Interviewer: What is the target?

Designer: A bacterial bleomycin resistance protein, which protects cells by sequestering the antibiotic.

Interviewer: Its sequence is: MERVVPVLQIDDYQQACDFYVKGLGFSIEFEHRHEPGFPVFLGIRKGDLYFHLSEHGKGHVGTEVYVFVDDIQAWYERCQANGIATETPPEPKPWGNTDMPLKDPFRNLLRFSQTGTHEGQNTPNKDA

And the starting design, a 67-residue minibinder, is: SDDYFAMTLEELLAALRRARAEGDDWAEELVYSIIWFLYGGNPNFSPEVRAELERVRQRIKRRIAAR

Predicted complex (target, then binder):
Amino acid sequence: MERVVPVLQIDDYQQACDFYVKGLGFSIEFEHRHEPGFPVFLGIRKGDLYFHLSEHGKGHVGTEVYVFVDDIQAWYERCQANGIATETPPEPKPWGNTDMPLKDPFRNLLRFSQTGTHEGQNTPNKDA
Amino acid sequence: SDDYFAMTLEELLAALRRARAEGDDWAEELVYSIIWFLYGGNPNFSPEVRAELERVRQRIKRRIAAR
Repeated sequence: MERVVPVLQIDDYQQACDFYVKGLGFSIEFEHRHEPGFPVFLGIRKGDLYFHLSEHGKGHVGTEVYVFVDDIQAWYERCQANGIATETPPEPKPWGNTDMPLKDPFRNLLRFSQTGTHEGQNTPNKDA
Repeated sequence: SDDYFAMTLEELLAALRRARAEGDDWAEELVYSIIWFLYGGNPNFSPEVRAELERVRQRIKRRIAAR
């Protein structure tokens, strides 16, 4: 099965685990650190969502990803329960999706989106 | 920035040598680790590559110990 695996740069193993595993509920599928002190690479999974986390030094440029989810309110409630501040609560957009941007501790932006939560306000010819 | 995960072994070795030539310690550590992540199940590196990787490993270990 073909798929896309976004690679997110991180700069601290424990902060990454606190945010993605404890906070967002991902599981670690694999973890590679060649020897103590060397960079770590992680594969993390939650349902159909799968990311690689790659340790870089501080000052790296972050990545933006759209993350389509089935239940954005449940994601928001988990963030609230675990003390993770989202940029906004789930916010309806004019094109019919509900979005919730979430920054991780490493300059990455996870733009959670649930499609079709309401009728779009302005839908010119979408098929053109 | 380079996409090291898309590189072949030869491209990664070239990136490793470039990091050393430029004094880029973090790039050296990162590229070395990616080589082993992608190719570490292949114990049949050529003798020349194996010796090169061992020299890099020792250099990285000395650097980590000095931190």

Which site are we considering?

Designer: A patch of target strands bearing Val7, His32 and Phe41, bordered by loops that include Asp11, His34 to Pro39, and Glu55 to His60. All structures and binding outcomes here are computed, not measured. The starting design has no reliable predicted placement on the target.

Interviewer: How does the first trial, Tyr32Lys + Arg67Met, fare against that design?

Designer: It is predicted to fare worse. The binder trades an aromatic ring in helix 2 for a positive charge, and its last residue becomes uncharged. Neither version docks convincingly, so contacts cannot say why.

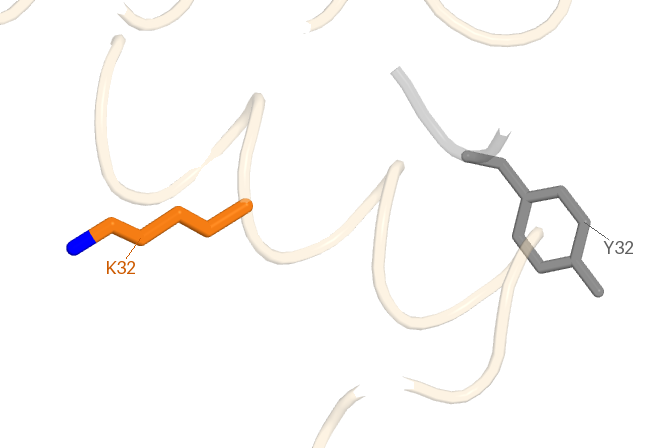
Tyr32Lys, with the old binder overlaid on the new pose and no target residue near enough to draw; close-ups show old side chains in gray, new ones in orange and target residues in blue. In every panel, a dashed line is a polar contact in that particular model; the text counts only contacts that most of the models share.

Interviewer: What happens to binding with Trp36His + Arg67Phe?

Designer: Predicted binding deteriorates. Helix 2 gets a smaller, more polar ring, and the tail a hydrophobic one. The placement stays uncertain, and either mutation could be responsible.

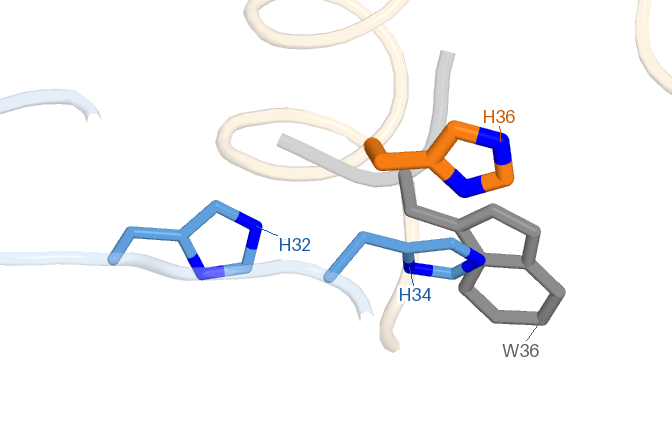
Trp36His beside the target's His32 and His34.

Interviewer: What does Leu30Lys + Lys61Phe do to the strength of the complex?

Designer: It is expected to weaken it. Helix 2 gains a long, charged side chain while helix 3 swaps one for a ring, with no dependable interface to interpret.

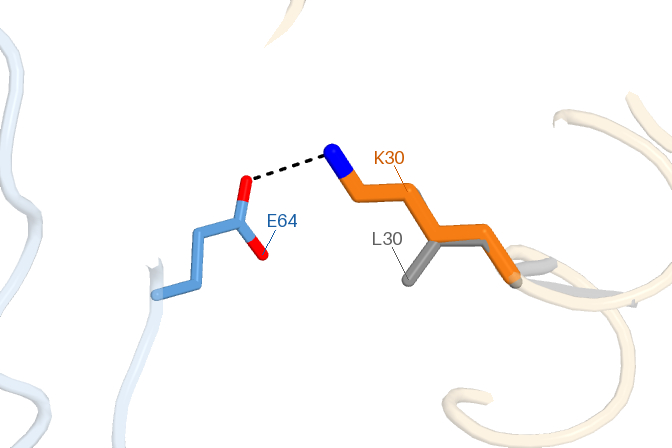
Leu30Lys and the target's Glu64, with the old binder overlaid on the new pose.

Interviewer: How does Phe5Tyr + Arg67Met compare?

Designer: Worse, by prediction. It adds a hydroxyl in the binder's opening loop and again removes the terminal arginine. The binder still finds no clear position.

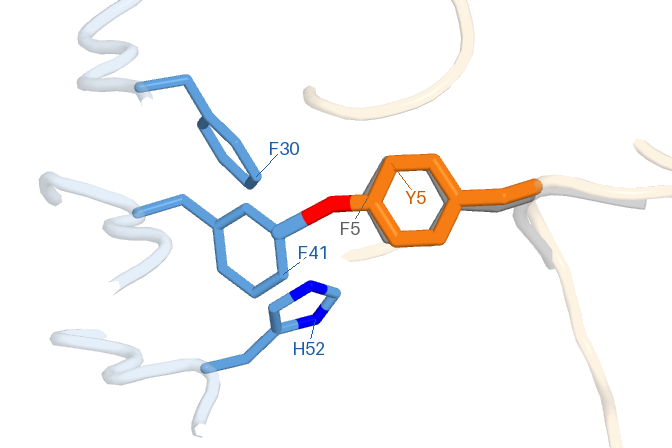
Phe5Tyr near the target's Phe30, Phe41 and His52.

Interviewer: What happens with Phe37Tyr + Arg57Ile?

Designer: Binding probably deteriorates in the model. The ring in helix 2 becomes more polar, and helix 3 exchanges a charge for a branched hydrocarbon. The docking is too uncertain to supply a cause.

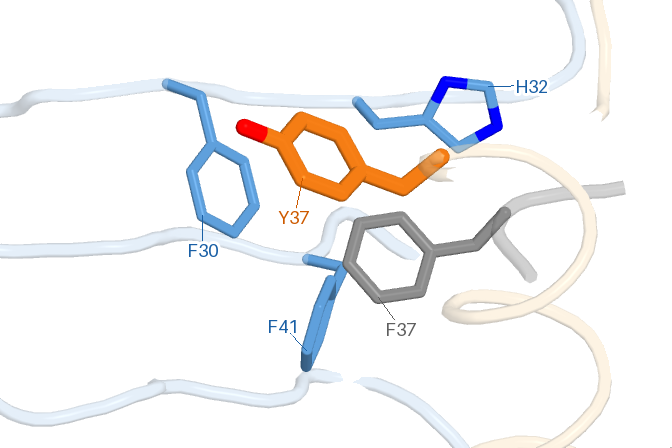
Phe37Tyr with the target's Phe30, His32 and Phe41.

Interviewer: What does Ser33Phe + Trp36Glu do to the complex?

Designer: The prediction is a weaker complex, again without trustworthy contacts. These positions are a turn apart in helix 2, so one face is reshaped: a small side chain turns bulky, and a large aromatic one turns acidic.

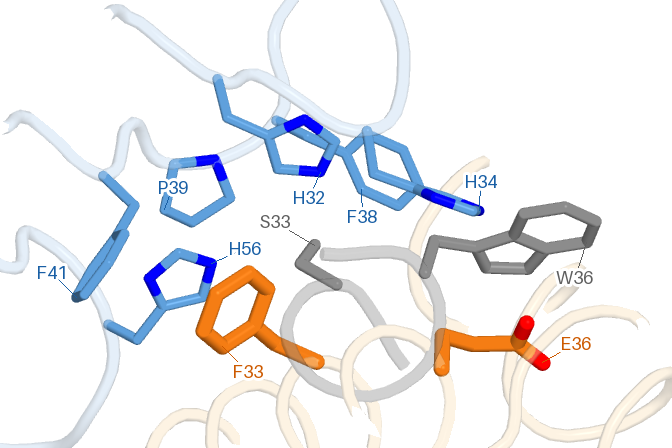
Ser33Phe + Trp36Glu among the target's His32, His34, Phe38, Pro39, Phe41 and His56.

Interviewer: How does Tyr32Phe + Ile64Leu fare?

Designer: About equally, the prediction says. Both mutations are conservative, removing a hydroxyl in helix 2 and moving a branch in helix 3. The placement remains unresolved, and the starting design stays the best design so far.

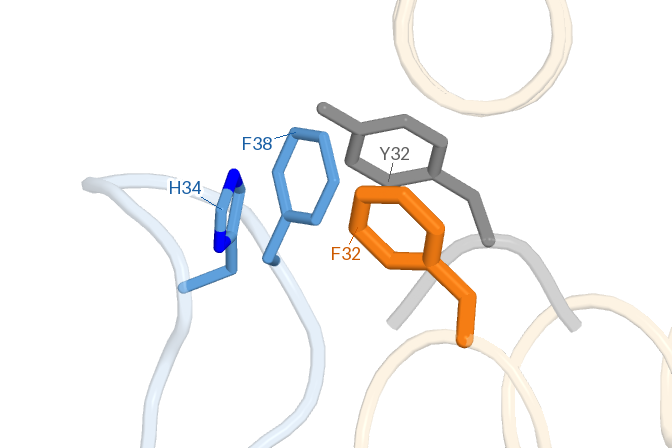
Tyr32Phe next to the target's His34 and Phe38.

Interviewer: What happens to binding with Ser33Ile + Arg57His?

Designer: It is expected to deteriorate. Both larger, hydrophobic replacements for the binder's Ser33 have now done worse, but each had a companion mutation and neither docks reliably, so a preference for serine is only a guess.

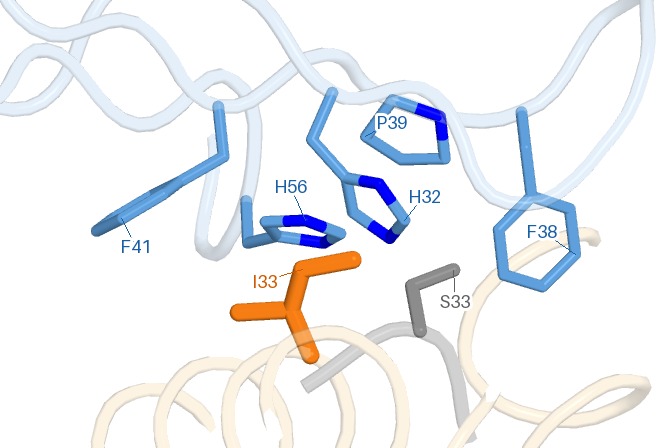
Ser33Ile with the target's His32, Phe38, Pro39, Phe41 and His56.

Interviewer: And the strength of the complex with Arg57Pro + Ile64Met?

Designer: Lower, as modelled, with no settled placement. Both mutations lie in helix 3. Proline tends to disrupt helices, but isoleucine and histidine at 57 also appeared in poorer variants, so losing arginine could be the common factor.

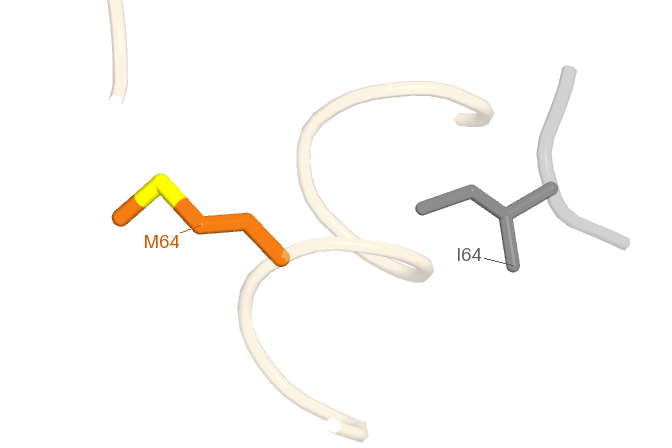
Ile64Met, with the old binder overlaid on the new pose and no target residue within drawing range.

Interviewer: How does Trp36Asn + Ile60Tyr fare?

Designer: It is predicted to fare worse. Helix 2 loses its large ring at 36, and helix 3 gains a ring at 60. Smaller, more polar replacements for Trp36 keep appearing in poorer variants, though no dependable contacts explain that.

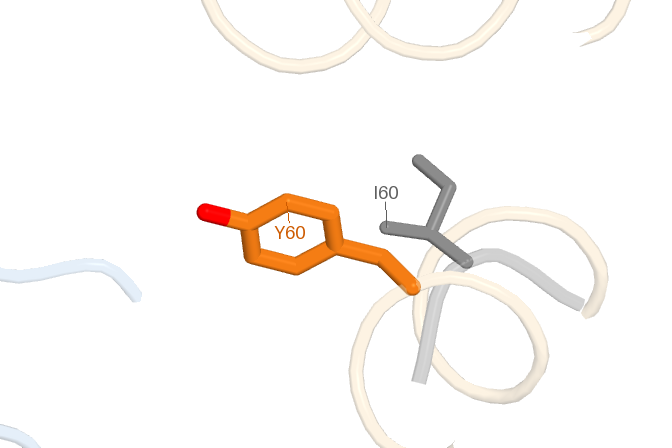
Ile60Tyr, with the old binder overlaid on the new pose and no target residue close enough to show.

Interviewer: What happens to binding with Trp26Arg + Leu30Ala?

Designer: Predicted binding improves, and the binder now has a credible placement. Both mutations are in helix 2. Ala30 rests against the target's His56, while Arg26 holds no lasting contact. A methyl group may let the helix approach His56 more closely than leucine or lysine would, though the two mutations cannot be separated. This becomes the best design so far, and both carry forward.

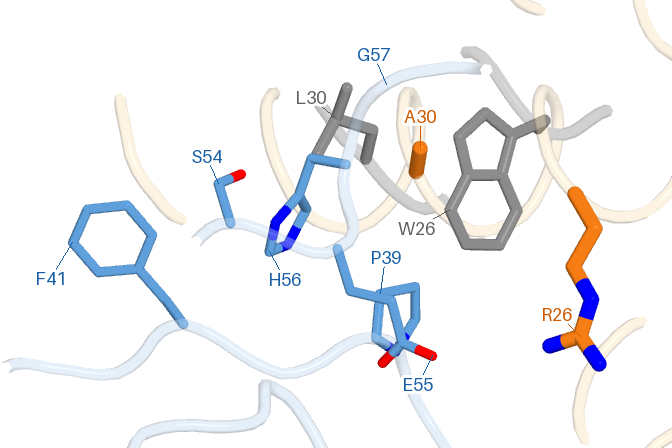
Trp26Arg + Leu30Ala with the target's Pro39, Phe41, Ser54, Glu55, His56 and Gly57.

Interviewer: What does Arg26Tyr + Glu48Ala do to the strength of that complex?

Designer: It is expected to weaken it. Unlike the arginine, Tyr26 hydrogen-bonds to the backbone of the target's Glu55 and lies against Gly57 and Lys58. Binder position 48, in helix 3, has no steady contact either way. The contacts don't explain the decline, so added contacts are no guarantee of improvement. Arg26 and Glu48 stay.

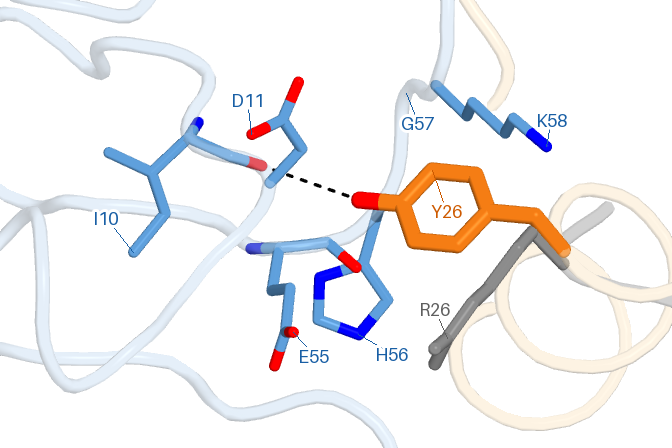
Arg26Tyr with the target's Ile10, Asp11, Glu55, His56, Gly57 and Lys58.

Interviewer: How does Ser1Ala + Tyr4Arg compare with the best design so far?

Designer: It fares far worse in the prediction, and the reliable placement is lost. In the binder's opening loop, Ser1 sat against the target's His60, and Tyr4 grazed His56 and Lys58. An arginine near Lys58 might be repelled, but the loss of serine could also matter.

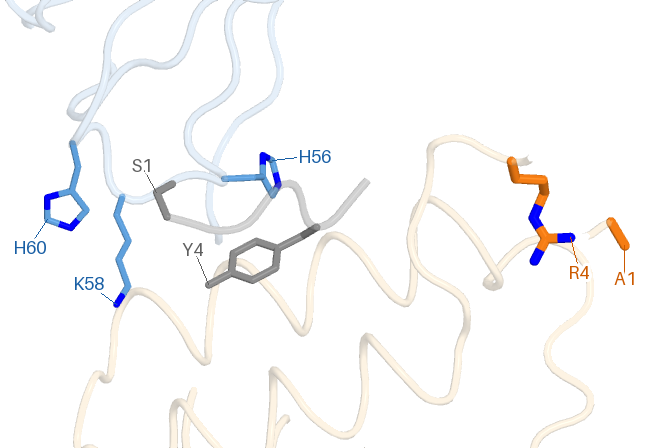
Ser1Ala + Tyr4Arg overlaid on the earlier design's pose, with the target's His56, Lys58 and His60.

Interviewer: What happens to binding with Phe5Tyr + Arg67Asn?

Designer: Predicted binding deteriorates sharply, and the docking becomes uncertain. The binder's Phe5 lay against the target's His56, whereas Arg67 only brushed Gly37. Perhaps a hydroxyl is poorly accommodated at 5. That fits the earlier Phe5Tyr trial, but both also replaced Arg67.

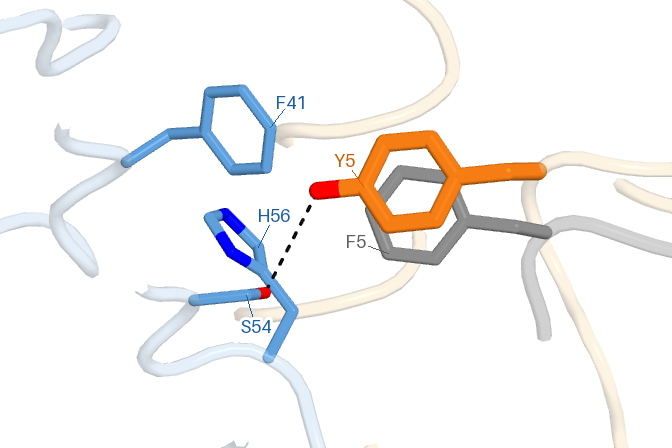
Phe5Tyr beside the target's Phe41, Ser54 and His56.

Interviewer: What does Asp2Glu + Ile34Ala do to the complex?

Designer: It is predicted to strengthen it greatly. Asp2 had no stable contact, but Glu2 makes a backbone-to-backbone hydrogen bond with the target's Lys58. In helix 2, Ala34 touches His56, as isoleucine did. The binder's Tyr4 also gains a backbone-to-backbone hydrogen bond with His56 and settles against His56 and Gly57.

The smaller residue at 34 may make room for the two loops to pair. Glutamate's own role is unclear, since that bond doesn't use its side chain, and neither mutation is tested alone. Both join the best design so far.

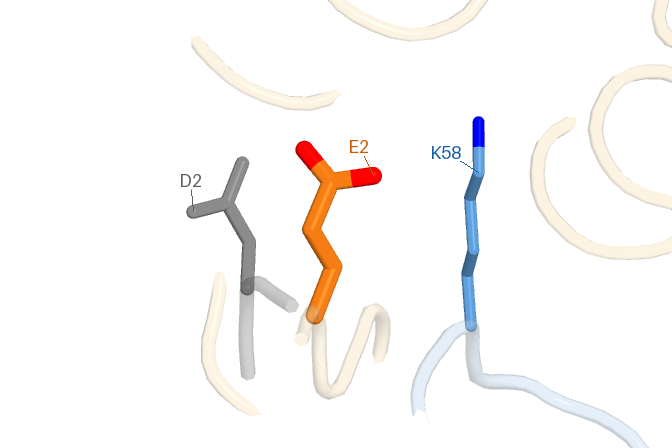
Asp2Glu alongside the target's Lys58.

Interviewer: How does Phe5Leu + Phe37Leu fare?

Designer: Better, by prediction, so both are kept. In the opening loop, Leu5 preserves the phenylalanine's contacts with the target's Phe41 and His56. In helix 2, Leu37 stays against Phe41 but gives up His32. The binder's Tyr32 also gains a hydrogen bond to the target's His34. Leucine may fit around Phe41 more easily than a rigid ring, consistent with the poorer tyrosine variants at both positions, though the credit belongs to the pair.

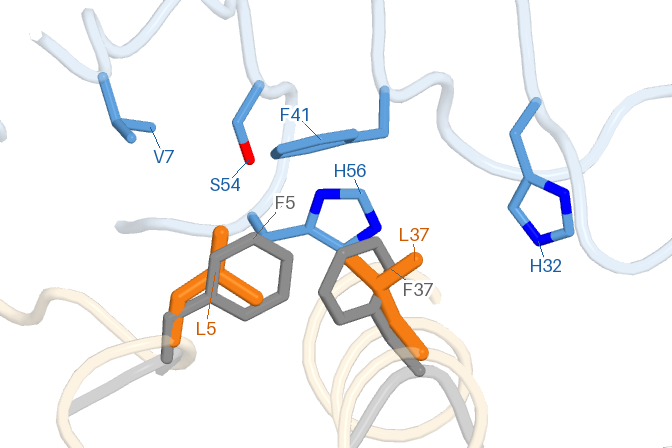
Phe5Leu + Phe37Leu with the target's Val7, His32, Phe41, Ser54 and His56.

Interviewer: Which design is best overall?

Designer: That one, carrying Asp2Glu + Phe5Leu + Trp26Arg + Leu30Ala + Ile34Ala + Phe37Leu. It is predicted to bind far better than the start, with a confidently modelled interface.

Its sequence is: SEDYLAMTLEELLAALRRARAEGDDRAEEAVYSAIWLLYGGNPNFSPEVRAELERVRQRIKRRIAAR

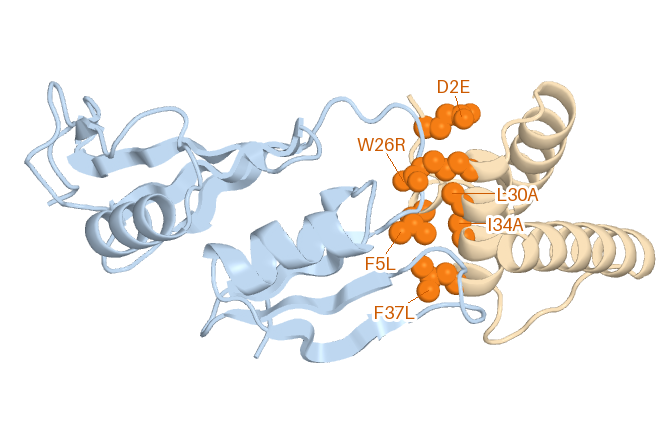
The whole final complex, with the target in pale blue, the binder in pale orange and side chains that differ from the start as orange spheres.

Interviewer: So what does this target want from a binder?

Designer: The predictions favor compact side chains around the target's His56 and Phe41. Binder Ala30 and Ala34 sit against His56, Ser33 hydrogen-bonds to it, Leu37 meets Phe41, and Leu5 touches both. Alongside, the backbones of binder Glu2 and Tyr4 pair with the target's Lys58 and His56.

At the target's other loop, they favor larger aromatic and hydrophobic groups: binder Tyr32 and Trp36 against His34, and Tyr32, Ile60 and Ile64 against Phe38. Complementary charges complete the modelled interface. Binder Glu22 and Asp24 form salt bridges with the target's Lys58, Arg57 and Lys61 with its Glu35, and Arg26 now with its Asp11.

The predictions lean against bulk at binder positions 30, 33 and 34, tyrosine at 5, 26 or 37, arginine at 4, and replacing Trp36 or Arg57. Because every trial paired two mutations, and many had no reliable placement, those cautions are inferences. Overall, they favor trimming side chains at the center while keeping matched charges around the edge.